Engineer: An arginine on a short helix, with glutamates nearby, marks this site on a CENP-V/GFA domain-containing protein from Bradyrhizobium.

The target sequence is: MTRLATCACGQLRVTCQGEPATVALCHCLECQKRTGSTYGVAAFFSRADVEPQGEAREYSRIGGSGSPVVFHFCPNCGSSVYWEPARMPDLVAVAVGAFADPDFPAPFVAVHKQRRHGWVADI

The starting nanobody is: QWQLVESGGGLVQAGGSLRLSCTASGFSVSNSYMGWYRQTAGNEREWVAFISSDGLTEYADSVKGRFTISRDNAKNTVYLQMNSLKPEDTAVYYCAARLRSTLRISWGQGTPVTVSS

How do they meet?

Analyst: All structures and binding changes here come from computation rather than experiment. Numbering runs sequentially along each chain, without an antibody scheme. In the binder's CDR3, Arg98 forms salt bridges with target Glu58 and Glu84, close to the like charge of that arginine, Arg47. Binder Leu103 lies against a largely hydrophobic patch, while framework aromatics cover target Pro68 and Pro89.

Engineer: What happens with F50Y in CDR2, plus R98Y and R100E in CDR3?

Analyst: Computed binding goes down, and no reliable pose emerges. In the parent sequence, binder Phe50 touches target Pro68, and Arg100 grazes target Glu58. Removing positive charges and adding an acid near the target's glutamates may be the problem, but the swaps cannot be judged separately.

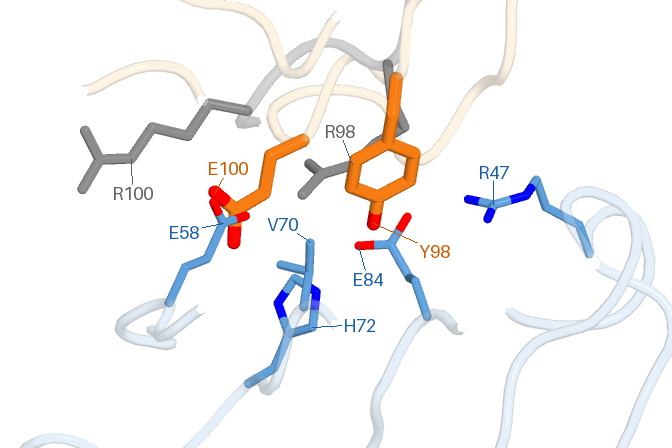
R98Y and R100E are laid onto the parent's pose, with old side chains gray, new ones orange and target residues, including Glu58 and Glu84, blue. Each close-up shows one of several predicted models, with close polar atoms joined by dashes; the discussion ignores those that don't recur across predictions.

Engineer: What about Y33H, in CDR1?

Analyst: Computed binding goes up sharply, and this design becomes the parent sequence. Like the tyrosine, binder His33 hydrogen-bonds to target Glu58 and touches Val70, but it no longer presses against the glutamate. Binder Leu56 also gains contact with target Ser60. The smaller ring may let the surfaces settle together while preserving the hydrogen bond.

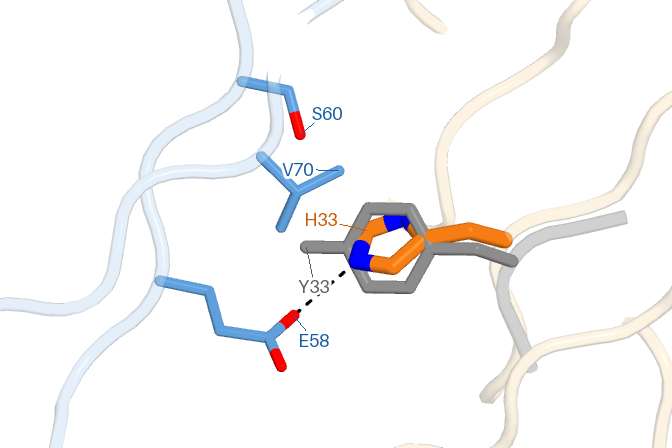
Y33H is shown with target Glu58, Ser60 and Val70.

Engineer: And E58M, in the binder's CDR2?

Analyst: That sends computed binding down. Binder Glu58 rests against target Ile62 and Pro68; methionine keeps these contacts and adds Ser60 and Arg61. The contacts do not explain the decline, and the glutamate stays.

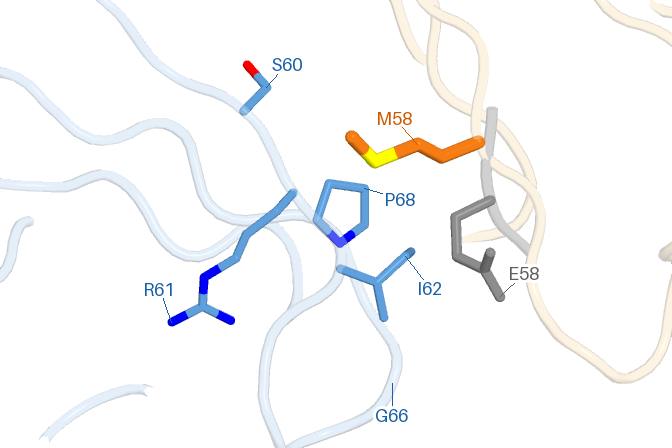
E58M appears beside target Ser60, Arg61, Ile62 and Pro68.

Engineer: How does a design with H33S, L56Q and R98H fare?

Analyst: Computed binding goes far down, with no dependable placement for the binder. The swaps replace the ring that meets target Glu58 and Val70, the leucine against target Ser60, and the arginine between the target's glutamates. Any of these losses could contribute.

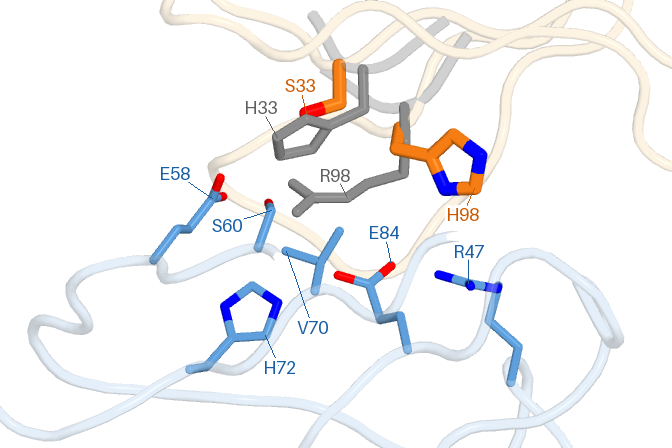
R98H and H33S are shown with target Glu58, Val70 and Glu84.

Engineer: What do F50G, R98K and R100K do together?

Analyst: They bring computed binding down. Binder Lys98 keeps the salt bridges, and Lys100 brushes target Glu58 as the arginine does. Gly50, however, loses target Pro68, while binder His33, Leu56 and Ile105 lose their packing against Val70, Ser60 and Pro89 respectively. Removing the aromatic ring may loosen this face, though that swap is not isolated.

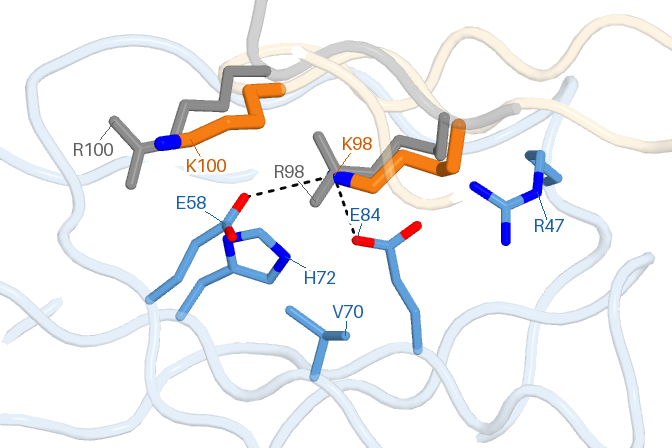
R98K and R100K appear near target Arg47, Glu58 and Glu84.

Engineer: What does H33L do in CDR1?

Analyst: Computed binding goes down steeply, and the pose becomes uncertain. Leucine could in principle cover target Val70, but its side chain cannot hydrogen-bond to target Glu58 as histidine and tyrosine do. That suggests this position needs a polar group as well as bulk.

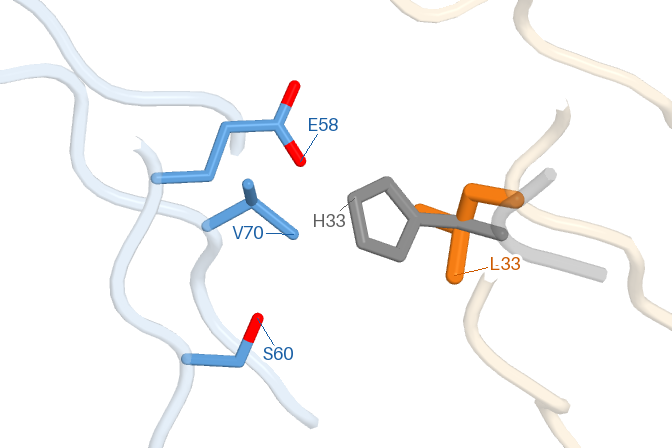
H33L is drawn with target Glu58, Ser60 and Val70.

Engineer: And I105W, in CDR3?

Analyst: Down goes computed binding, by a large margin. Binder Ile105 fits against target Arg47 and Pro89, whereas the tryptophan design has no trustworthy pose. The large ring is plausibly too bulky for that space.

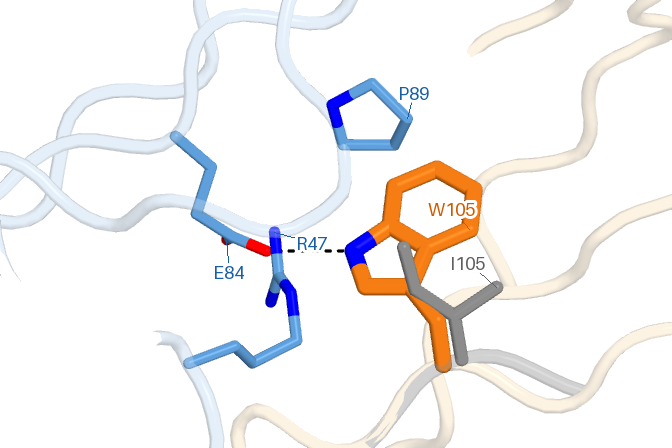
I105W is shown with target Arg47, Glu84 and Pro89.

Engineer: How about the neighbouring swap, R104K?

Analyst: Computed binding is about level, so the parent sequence stays. Binder Arg104 only skims target Arg47 and Ala48 here, and lysine makes no lasting contact. Binder Trp47 also loses its contact with target Ala86, apparently at little cost.

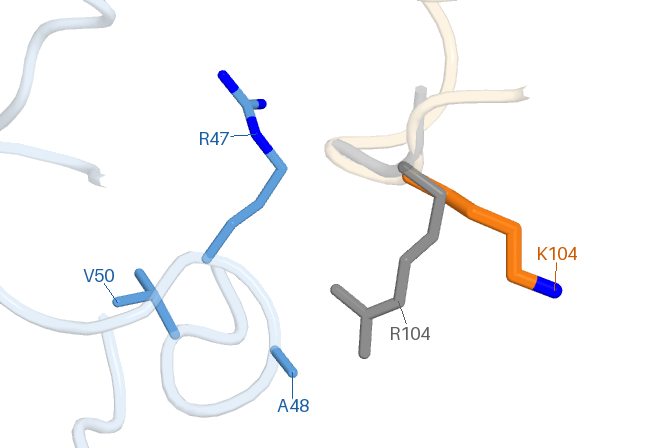
R104K appears with target Arg47, Ala48 and Val50.

Engineer: What comes of L99P, also in CDR3?

Analyst: Computed binding goes up, and Pro99 joins His33 in the parent sequence. Neither leucine nor proline holds a steady contact with the target, so direct contacts offer no explanation. Proline restricts the backbone and might favor a loop shape suited to the site.

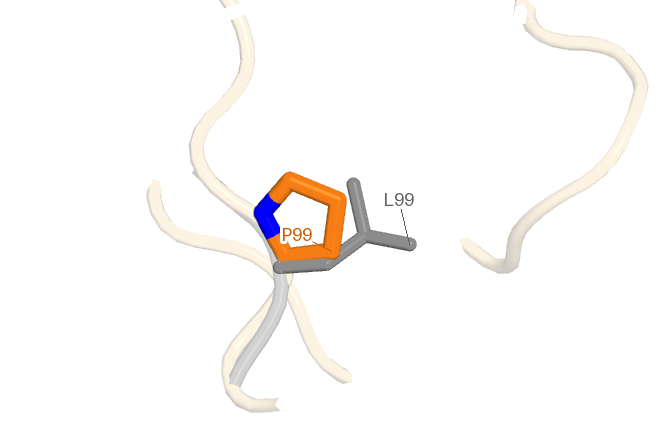
L99P is shown with no target residue close enough to draw.

Engineer: And L103I, further along that loop?

Analyst: It leaves computed binding essentially unchanged and is not kept. Isoleucine retains the backbone hydrogen bond to target Arg47 and the packing against Pro52, Tyr82, Glu84 and Val92, losing Val50. The patch seems to accept either branched hydrophobic side chain.

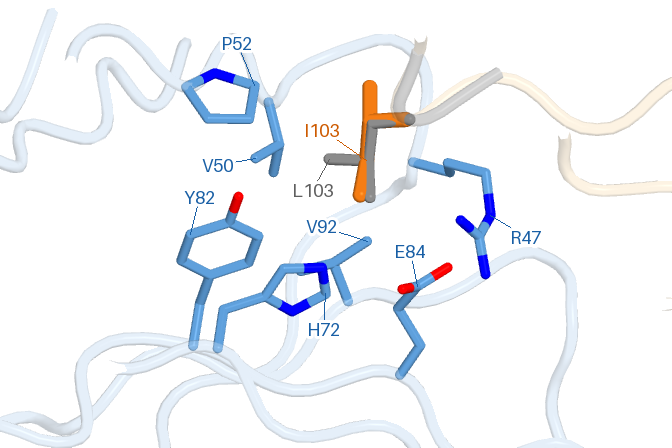
L103I is drawn among target Arg47, Val50, Pro52, Tyr82 and Val92.

Engineer: What about L103D, R104E and I105P together?

Analyst: Computed binding goes down heavily, and the binder has no convincing pose. In the current parent sequence, Arg104 hydrogen-bonds to the backbone of target Arg47 and Val50 and pairs with Glu51, which a glutamate would probably repel. Binder Asp103 brings charge to a hydrophobic patch, and Pro105 may distort the stretch facing target Arg47 and Pro89. Their separate effects are unknown.

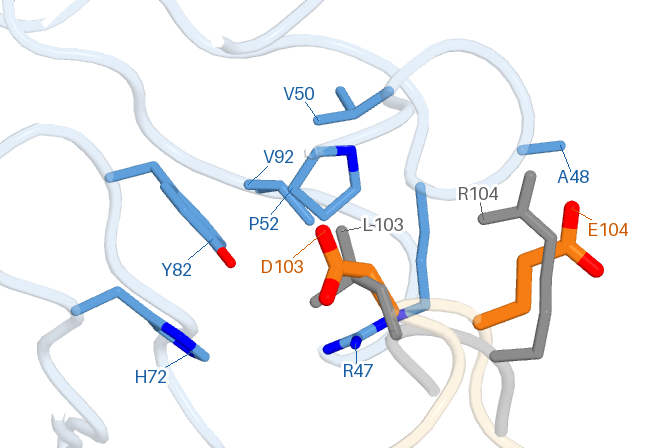
L103D and R104E are laid onto the parent's pose near target Arg47, Val50, Pro52 and Tyr82.

Engineer: How does I105D fare alone?

Analyst: It takes computed binding far down. Aspartate still touches target Arg47 and forms a salt bridge with it, but loses Pro89. Binder Arg100 also gains contact with target Glu58. The new charge pair apparently cannot replace a well-fitted hydrophobic side chain, perhaps because partly burying an acid is costly.

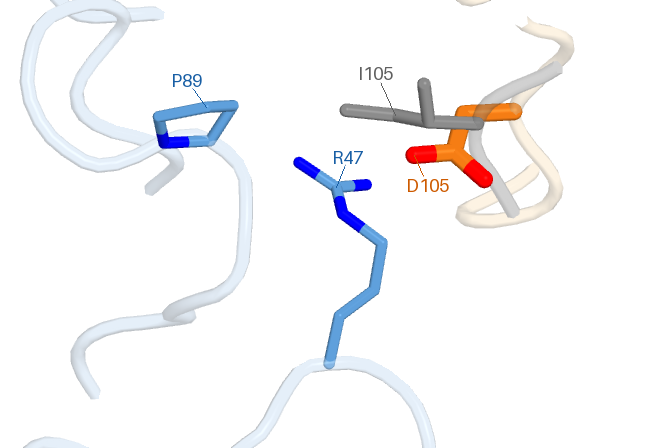
I105D appears with target Arg47 and Pro89.

Engineer: What does S53I do in CDR2?

Analyst: Computed binding hardly moves, and the parent sequence stands. Serine has no consistent target contact, while isoleucine just reaches target Glu58. Binder Arg100 loses the salt bridge it makes to that glutamate in this parent, with little net effect.

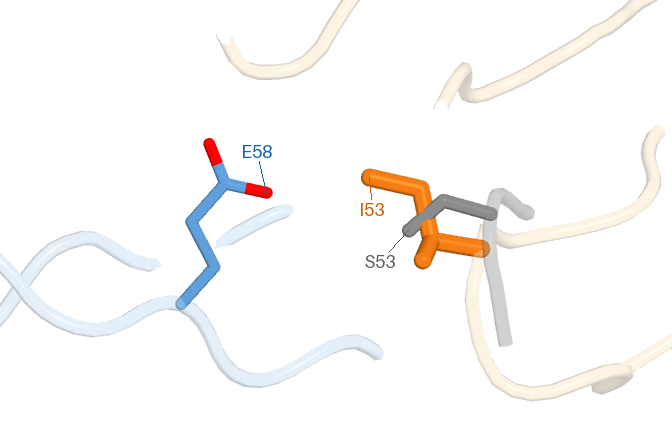
S53I is shown beside target Glu58.

Engineer: And a design combining F50Y, S53I and L103I?

Analyst: With these, computed binding goes up, and all three enter the parent sequence. Binder Tyr50 keeps phenylalanine's contact with target Pro68 and adds Ala86, while binder Leu56 gains target Ile62. Ile53 and Ile103 behave as they do singly, including the loss of the Arg100 salt bridge. Since each is neutral alone, Tyr50 is a plausible contributor, but the gain may depend on the combination.

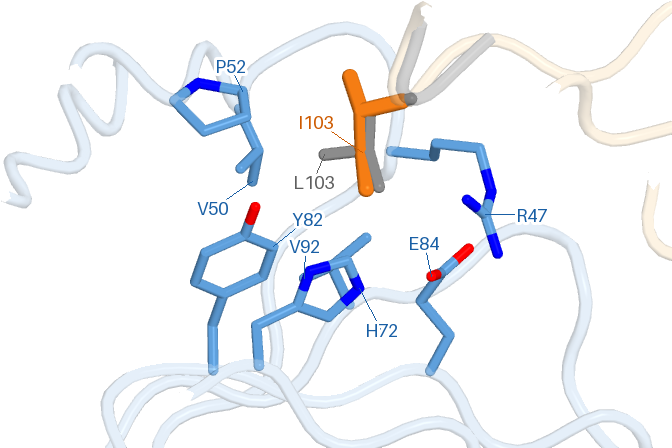
L103I is shown with target Arg47, Pro52, Tyr82, Glu84 and Val92.

Engineer: What happens with L56I, in CDR2?

Analyst: Computed binding goes down. Binder Leu56 lies along target Ser60, Arg61 and Ile62, whereas isoleucine makes no sustained contact, and binder Tyr50 loses target Ala86. Branching closer to the backbone probably gives the side chain a poorer shape for reaching this strand.

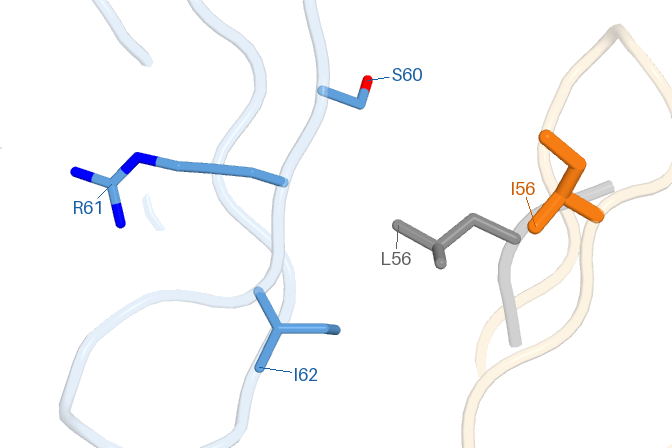
L56I appears alongside target Ser60, Arg61 and Ile62.

Engineer: And R98H by itself, in CDR3?

Analyst: That drives computed binding a long way down. The salt bridges to target Glu58 and Glu84 give way to a hydrogen bond with Glu84, and binder Leu56 loses target Ser60 and Ile62. Histidine is shorter and mostly uncharged, so it likely cannot span the glutamates. Any relief from repulsion by target Arg47 seems too small to compensate.

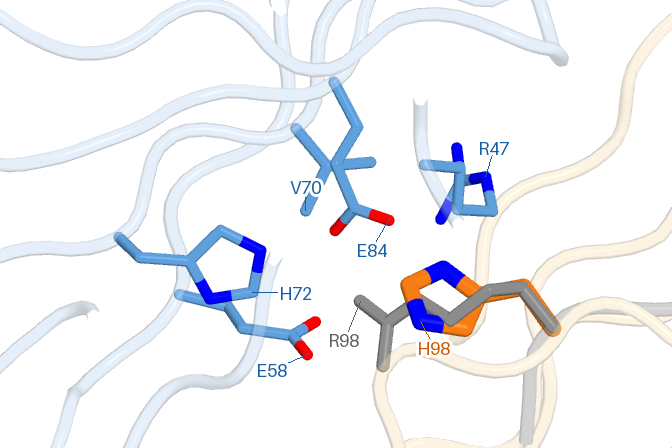
R98H is drawn with target Arg47, Glu58 and Glu84.

Engineer: Which design ranks highest overall?

Analyst: The one carrying Y33H, F50Y, S53I, L99P and L103I. Its computed binding is far above the starting design's, and its interface is predicted with confidence.

Its sequence is: QWQLVESGGGLVQAGGSLRLSCTASGFSVSNSHMGWYRQTAGNEREWVAYISIDGLTEYADSVKGRFTISRDNAKNTVYLQMNSLKPEDTAVYYCAARPRSTIRISWGQGTPVTVSS

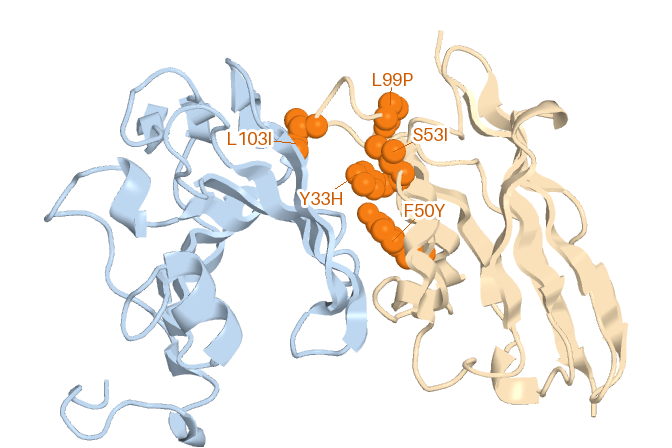
The whole complex shows the target in pale blue and the binder in pale orange, with side chains that differ from the start as orange spheres.

Engineer: So what does this target want from a binder?

Analyst: The predictions favor a long, positive side chain at binder position 98 to pair with target Glu58 and Glu84, and a compact hydrogen-bonding ring at 33. They favor leucine or isoleucine at 103 against target Pro52, Tyr82 and Val92, and isoleucine at 105 against Arg47 and Pro89. Proline at binder 99 helps without steady contact.

In CDR2, the preference is for an aromatic at 50 over target Pro68, leucine at 56 along the Ser60 to Ile62 strand, and glutamate over methionine at binder 58. The binder's framework Tyr37, Trp47 and Trp107 cover the target's prolines, though no swap tests them. Binder position 53 looks more tolerant.

Predicted binding suffers with histidine at 98, leucine at 33, isoleucine at 56, or a bulky or acidic residue at 105. Avoid those swaps, even where one offers a new salt bridge.